# Substitutions in a minibinder directed at a response regulatory domain

The target was a response regulatory domain-containing protein from Acidobacteriota. Its site comprised two helices and adjoining loops, where hydrophobic side chains lay among charged ones.

Target sequence: MPAPIESATGHRCSVLVIDDDADVCEMLRVALTGDGYNVAAAANGREALMYLRSHAETCMIVLDLMLPQVDGTHFRAAQLRDRSLAWIPLVVMSGGVDAGRRARELGARRFVRKPLDLDEIRLALRHIGCSHSRPRVHAGNNPASR

Starting minibinder, 63 residues: MPYSKARFFIQVFREIILGGKAPPPEQERVRRFFRRFFERLLAEGEFEGLSPEDIELLREYVE

In silico complex, binder last:
């Protein structure tokens, strides 16, 4: 059995999927849980922000940019204004000819072009890694013996 | 042909259910989800982007 994907502290890497298609959310949850992620879903940006504010363990966000209820710009702006959320990396799922440009405008760490391919989603998540495994530890001002 | 949601779901089905990757506690729930989804596809005839092999897989699973 594959080992869980864990942060540096031994916690499972937690992914929030934002997609108003409940079937897509379920499929991603099934597949990514099988890969060892802890997976949650939100149907829109409002639910996503509420979840993120109550679940500090969230490591990564997967956002479907083409959702009618989720304006990626609106969600991302709110995320970036909240210092407890701003550092969580974002993967965008997007279609259309401008998908790459729109993902870059959101500051997404990676994007996955539709039609969806599970292996591409897996690769994107592995490349960006868990935010809890790369905390900003520079705030500790302790130059120690050096 | 254009990609459809069904192709993505069949990819997941092949890997998770047929490939034995679903955790045992979730397997029954996930199998029920796929049964309902495939039954709907077959009843509505939504086969865009599906190969003949994919369609046969749907029929075999639902029976």
């Amino acid at each position: 059995m594959p080992a869980p994907i864990e942060s540096a502290t031994g916690h499972r890497c937690s992914v929030l999927v934002i997609d108003d298609d409940a079937d897509v959310c379920e499929m991603l949850r099934v597949a990514l849980t099988g890969d060892g992620y802890n997976v949650a879903a939100a149907a829109n940006g409002r639910e996503a922000l509420m979840y993120l504010r109550s679940h500090a363990e969230t490591c990564m966000i997967v956002l479907d940019l083409m959702l009618p209820q989720v304006d990626g710009t609106h969600f991302r702006a709110a995320q970036l204004r909240d210092r407890s959320l701003a550092w969580i990396p974002l993967v965008v799922m997007s279609g259309g000819v401008d998908a790459g440009r729109r993902a870059r405008e959101l500051g997404a760490r990676r994007f996955v072009r539709k039609p969806l391919d599970l292996d591409e989603i897996r690769l994107a998540l592995r490349h960006i890694g868990c935010s809890h495994s790369r905390p900003r530890v520079h705030a500790g001002n302790n130059p120690a013996s050096r | 042909m254009p990609y459809s949601k069904a192709r993505f779901f069949i990819q997941v089905f092949r890997e998770i259910i047929l490939g034995g990757k679903a955790p045992p506690p979730e397997q029954e729930r996930v199998r029920r989800f796929f049964r309902r989804f495939f039954e709907r596809l077959l009843a509505e005839g939504e086969f865009e982007g599906l190969s003949p092999e994919d369609i046969e897989l749907l029929r075999e699973y639902v029976e």

All structures and binding outcomes were computational predictions, and none was measured experimentally. Substitutions refer to the binder, and each mutant was built from and compared with the current lead, initially the starting design.

## 1. F8M+Q11L+F33D

Binder F8, in helix 1, lay against target M27, L28, L116 and L118, while Q11 hydrogen-bonded to target D117 and the L118 backbone. F33, in helix 2, touched target D23 and M27. The mutant was predicted to bind far less tightly than the current lead. It could not be placed reliably. Leucine cannot form glutamine's side-chain hydrogen bonds, and aspartate may have been repelled by target D23.

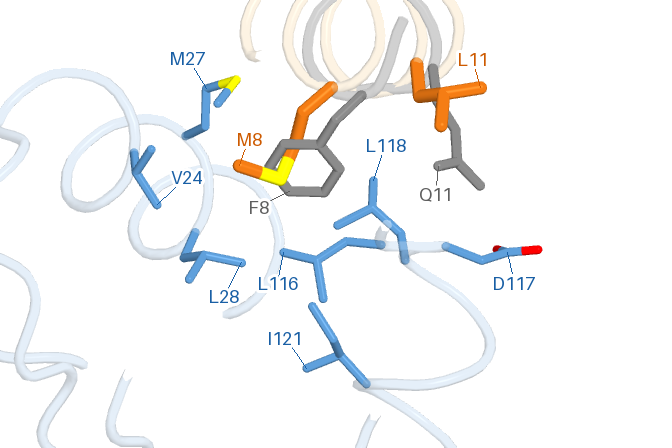
F8M and Q11L near target M27, L28 and L116–L118, with old side chains gray, new ones orange and target residues blue. The close-ups each come from a single predicted structure, whose polar contacts are dashed; only those that persist from model to model count as bonds in the text.

## 2. F8Q+F9D+I16S+K21R

Beside binder F8, F9 touched target D23, V24 and M27. Binder I16 contacted target V30 and A31, and loop residue K21 lay near target R122. The computed verdict was strong destabilization of binding, with no dependable pose. Polar residues at 8 and 9 plausibly suited the hydrophobic patch poorly.

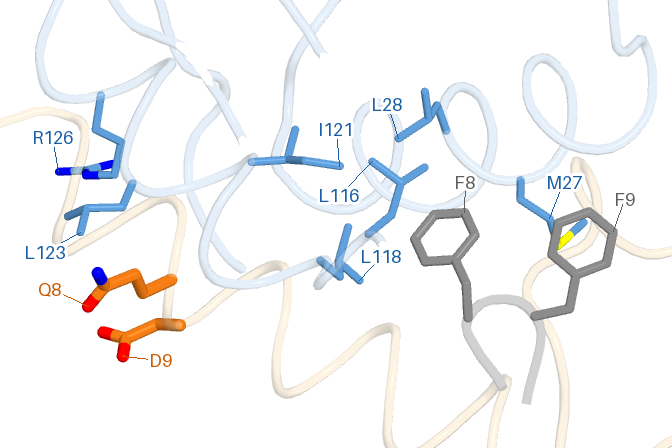
F8Q and F9D, overlaid on the earlier pose, near target M27, L28, L116 and L118.

## 3. Q11F+E15W+F34M

Binder Q11 hydrogen-bonded to the target, E15 formed a salt bridge with target R122 close to D119, and F34 touched target M27. For predicted binding, the combination was very harmful. The pose became uncertain, possibly because bulky aromatics had displaced polar interactions along helix 1.

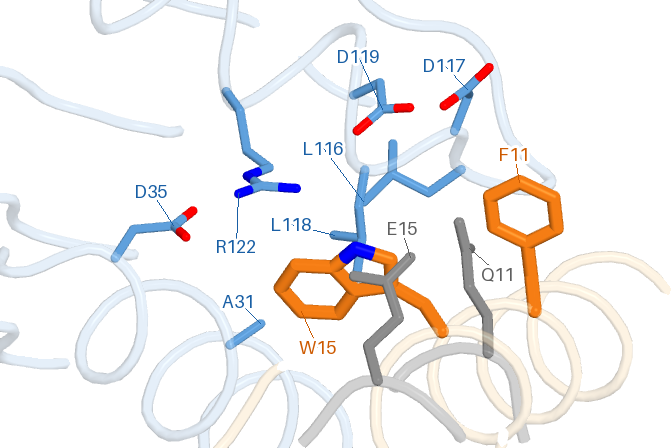
E15W and Q11F near target D117, L118, D119 and R122.

## 4. K5G+Q11Y+E15V+R29N

Binder K5 and R29 formed salt bridges with target D21 and E26, respectively, adding to the polar contacts of Q11 and E15. This mutant was expected to bind much more weakly than the current lead. No reliable complex emerged. Removing charged partners across the site was a likely cause, although their individual contributions were unresolved.

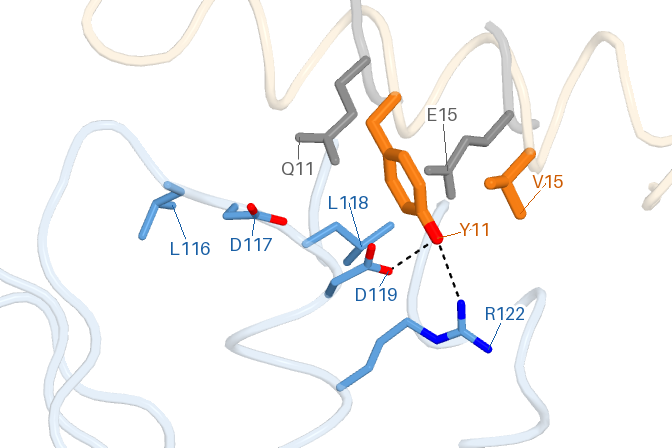
Q11Y and E15V near target D117, L118, D119 and R122.

## 5. I16E+E26R+F37E

Binder I16 rested on target V30 and A31, binder E26 paired with target R29, and binder F37 had no persistent contact. The modelled effect on binding was destabilizing. Binder E16 gained a salt bridge to target R122 but approached D35, and binder E37 lay near target D23. Binder R26 touched target T33 in place of the former ion pair. That loss and the new repulsions probably outweighed the gain.

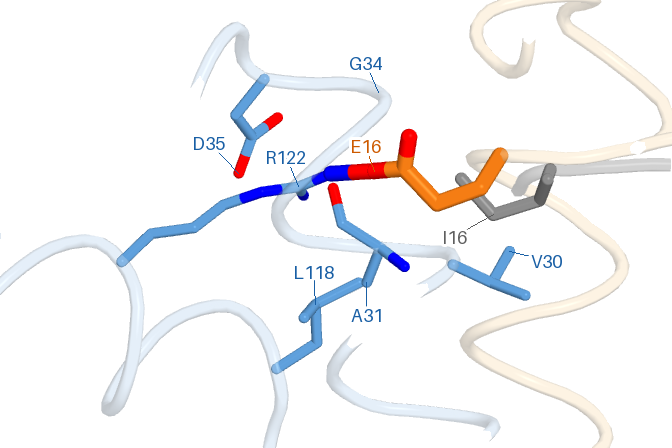
I16E near target V30, A31, D35 and R122.

## 6. K5S+F9W+V30Y

Binder K5 paired with target D21, F9 covered target D23, V24 and M27, and binder V30 faced target V30. These substitutions were harmful to predicted binding and left the pose in doubt. The larger rings may have crowded the target helix, while serine could not retain the salt bridge.

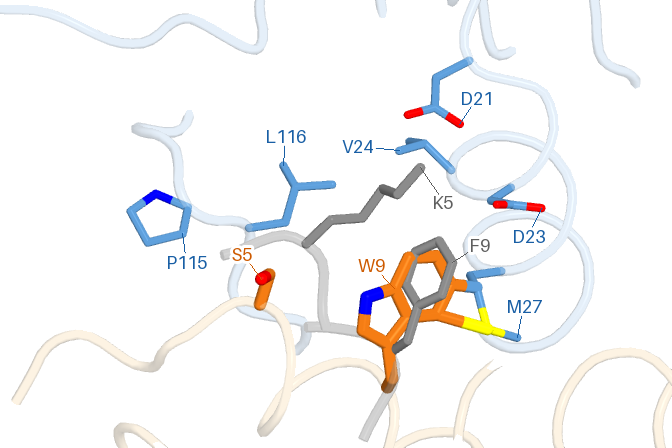
F9W and K5S near target D21, D23, V24 and M27.

## 7. F9W+E15N+V30Y

Binder F9 and V30 contacted the target helix bearing M27, and E15 paired with target R122. The mutant was predicted to bind far less tightly than the current lead. Again it lacked a trustworthy pose. The recurrence of F9W+V30Y suggested crowding, perhaps compounded by the loss of charge at 15.

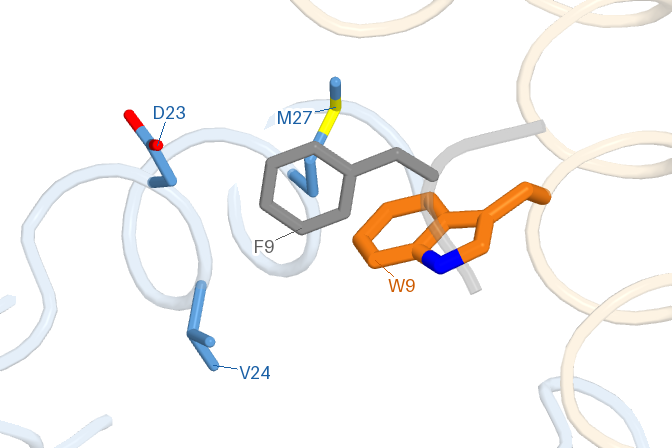
F9W near target D23, V24 and M27.

## 8. Y3I+K5N+F9A

In helix 1, binder Y3 had no lasting contact, K5 paired with target D21, and F9 lay over target D23, V24 and M27. The computed verdict was strong stabilization of binding, and this mutant became the current lead.

Binder I3 reached target P115, N5 hydrogen-bonded to target D21 and touched M27, and A9 only grazed M27. Binder F37 and R40 newly engaged target D23 through packing and a salt bridge, respectively. Removing the ring at 9 may have let helix 2 settle against this part of the target.

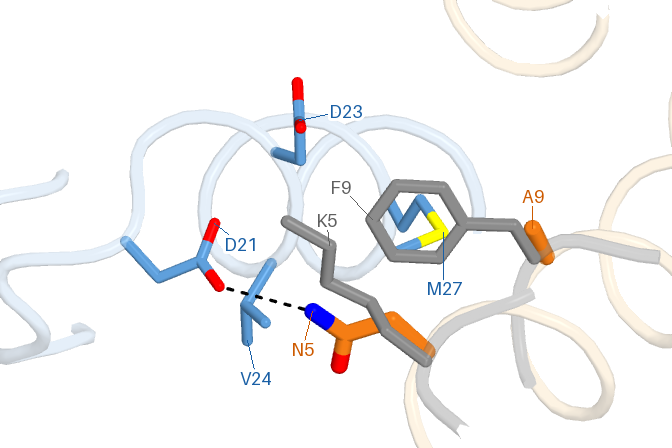
K5N and F9A near target D21, D23, V24 and M27.

## 9. I16L+V30P+F33A

Binder I16 touched target V30 and A31, binder V30 met target V30, and F33 spanned target D23, E26 and M27. For predicted binding, the changes were highly detrimental. Binder L16 and P30 kept their predecessors' partners, but A33 reached only target E26. Losing the ring probably left a gap, and proline may have distorted helix 2.

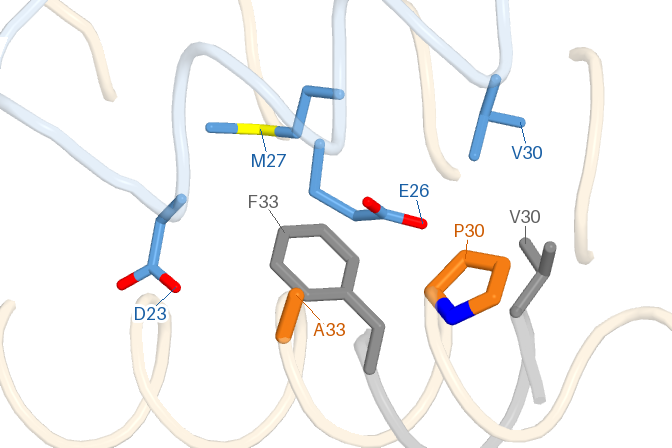
F33A and V30P near target D23, E26, M27 and V30.

## 10. I3Y+N5K+R29K

Binder I3 touched target P115, N5 hydrogen-bonded to target D21, and binder R29 paired with target E26. The mutant was expected to bind about as well as the current lead, which was retained.

Binder K5 formed salt bridges with target D21 and D23, whereas Y3 and K29 made no persistent contacts. With positions 3 and 5 reverted, F9A appeared the likeliest source of the earlier gain, although R29K prevented a clean attribution.

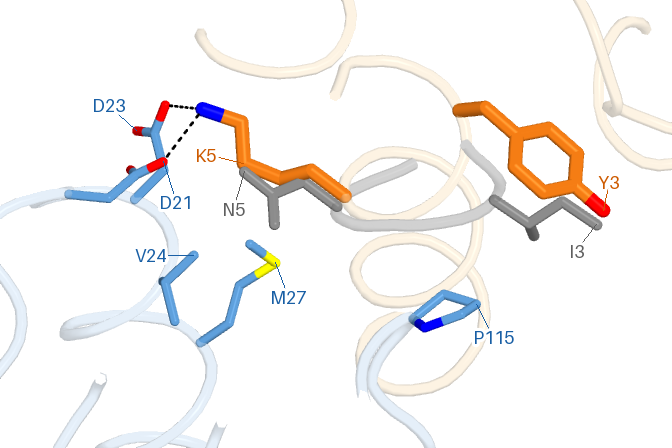
N5K and I3Y near target D21, D23 and P115.

## 11. I3L+F34H+F37K

Binder I3 contacted target P115, F34 brushed target M27, and F37 lay against target D23. The modelled effect on binding was strongly destabilizing. Binder L3 touched target K114 instead, H34 lost contact, and K37 formed a salt bridge with target D23. The new ion pair apparently did not compensate for the lost phenylalanines, which may also have supported the binder's fold.

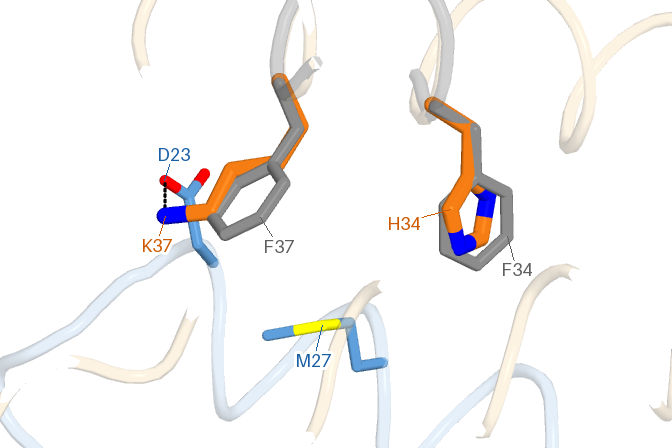
F37K and F34H near target D23 and M27.

## 12. N5K+V30A+F33Y

Binder N5 contacted target D21 and M27, binder V30 faced target V30, and F33 covered target D23, E26 and M27. For predicted binding, the combination was beneficial, and it became the current lead.

Binder K5 bridged target D21 and D23, and Y33 hydrogen-bonded to the D23 side chain and backbone. Binder A30 still touched target V30, now joined by binder F34, while binder P23 reached target T33. Closer packing and better complementarity to the acidic residues could both have contributed.

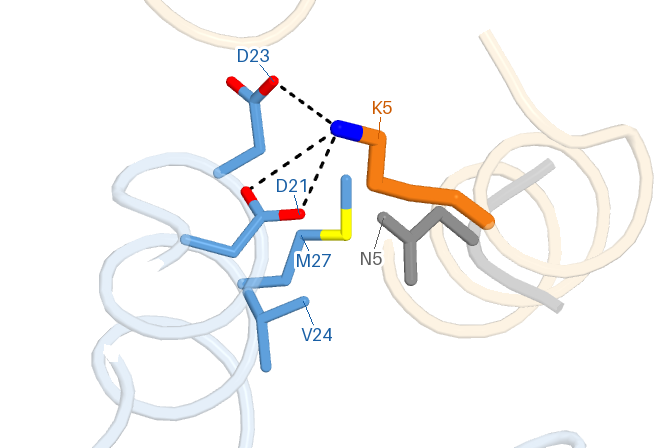
N5K near target D21, D23, V24 and M27.

## 13. E15D+I16S+P25S+Y33F

Binder E15 paired with target R122 but lay near D119, and I16 touched target V30, A31 and G34. Binder P25 had no regular partner, while Y33 hydrogen-bonded to target D23. The mutant was predicted to bind more tightly and replaced the current lead.

Binder D15 kept the salt bridge, touched target L118 and no longer approached D119, which may have relieved repulsion. Binder S16 made only marginal contact and S25 none that persisted. F33 regained target M27, suggesting that the tyrosine's hydrogen bonds were dispensable.

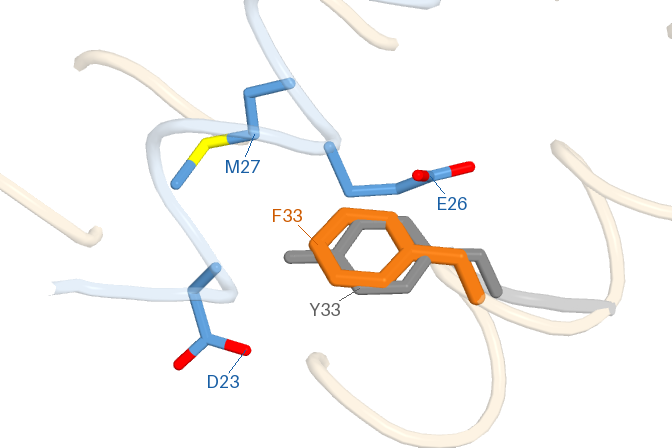
Y33F near target D23, E26 and M27.

## 14. K5R+K21I+F37A

Binder K5 bridged target D21 and D23, K21 lay near target R122, and F37 rested on target D23. The computed verdict was strong destabilization of binding. Binder R5 kept the salt bridge to target D21 but not D23, I21 touched target G34, and A37 lost contact. Reduced engagement of target D23 from both helices was a plausible cause.

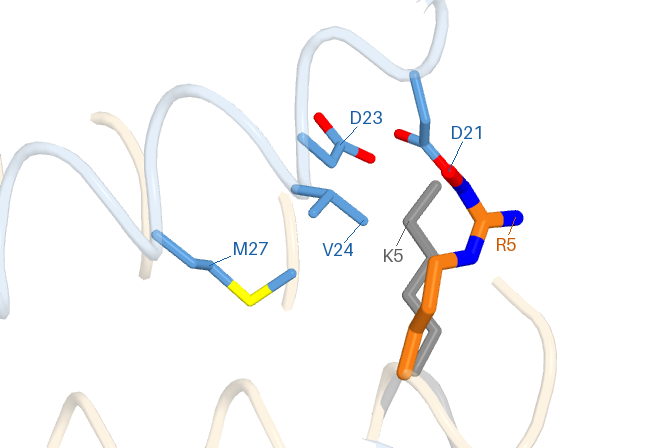
K5R near target D21, D23, V24 and M27.

## 15. K21E+R29K+F33N

Binder K21 lay near target R122, binder R29 paired with target E26, and F33 spanned target D23, E26 and M27. For predicted binding, these substitutions were very harmful. Binder E21 and K29 found no stable partner, and N33 hydrogen-bonded to target E26 but left D23 and M27. Because mutant 10 had tolerated R29K, loss of the ring seemed the likelier cause, although K21E could not be excluded.

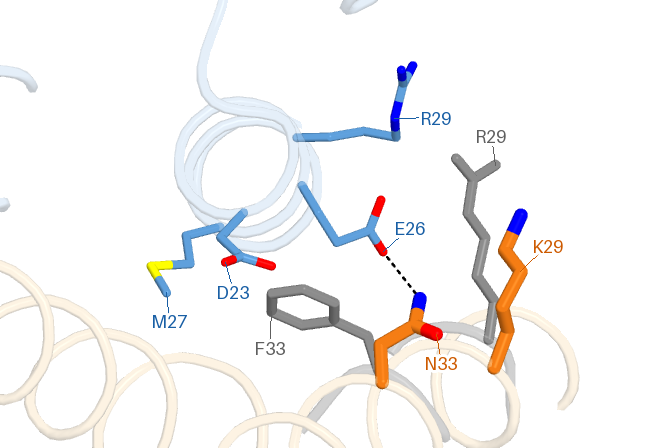
F33N and R29K near target D23, E26, M27 and R29.

## 16. S4A+R14Y+K21R

Binder S4 skimmed target P115, R14 had no sustained contact, and K21 lay near target R122. The mutant was expected to bind about as well as the current lead and was not carried forward. Binder A4 and Y14 remained peripheral. R21 gained a salt bridge to target D35, perhaps offset by its continued proximity to R122.

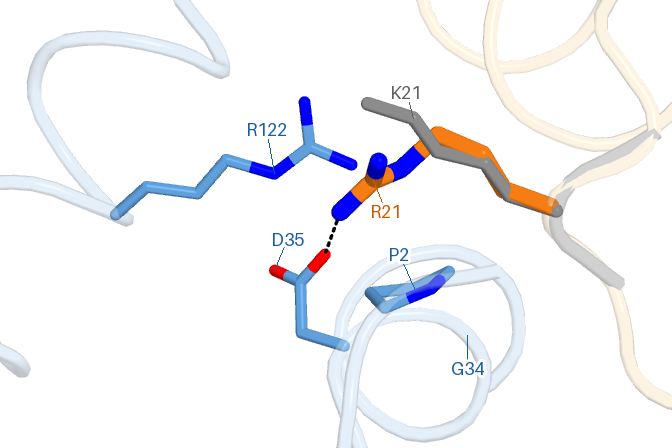
K21R near target G34, D35 and R122.

## The best design and the target's preferences

Mutant 13 was the best design, carrying Y3I+F9A+E15D+I16S+P25S+V30A relative to the start. Its interface was modelled with confidence, and its predicted binding was far better than that of the starting design.

Final sequence: MPISKARFAIQVFRDSILGGKAPPSEQERARRFFRRFFERLLAEGEFEGLSPEDIELLREYVE

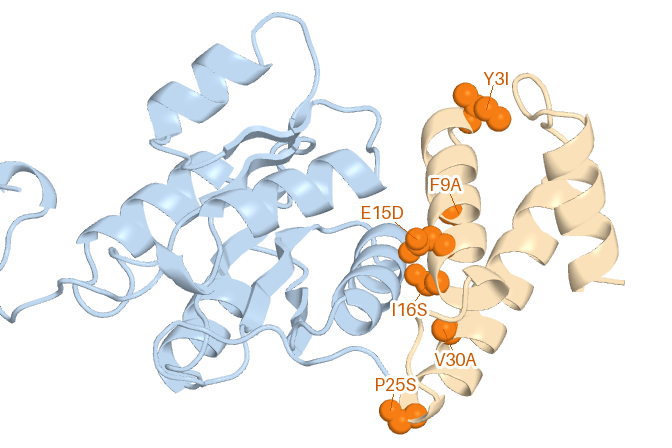
The final complex, with the target pale blue, the binder pale orange and side chains differing from the start as orange spheres.

Because substitutions were made in groups, preferences at single positions remained inferences. The predictions favored a hydrophobic center, with binder F8 among target M27, L28, L116, L118 and I121, and binder V12 against target M27, V30 and A31. They also favored an aromatic ring at binder position 33, phenylalanines at 34 and 37, and small residues at 9 and 30.

Around this center, the predictions favored Q11 for hydrogen bonding to target D117 and the L118 backbone, and an acid at 15 facing target R122. Lysine at binder position 5 complemented target D21 and D23, although asparagine also served, and binder R40 paired with D23. Features to avoid, according to the predictions, were bulky rings at 9 and 30, proline at 30, acids beside target D23, and loss of the rings at 8, 33, 34 or 37 or of the polar contacts at 11 and 15.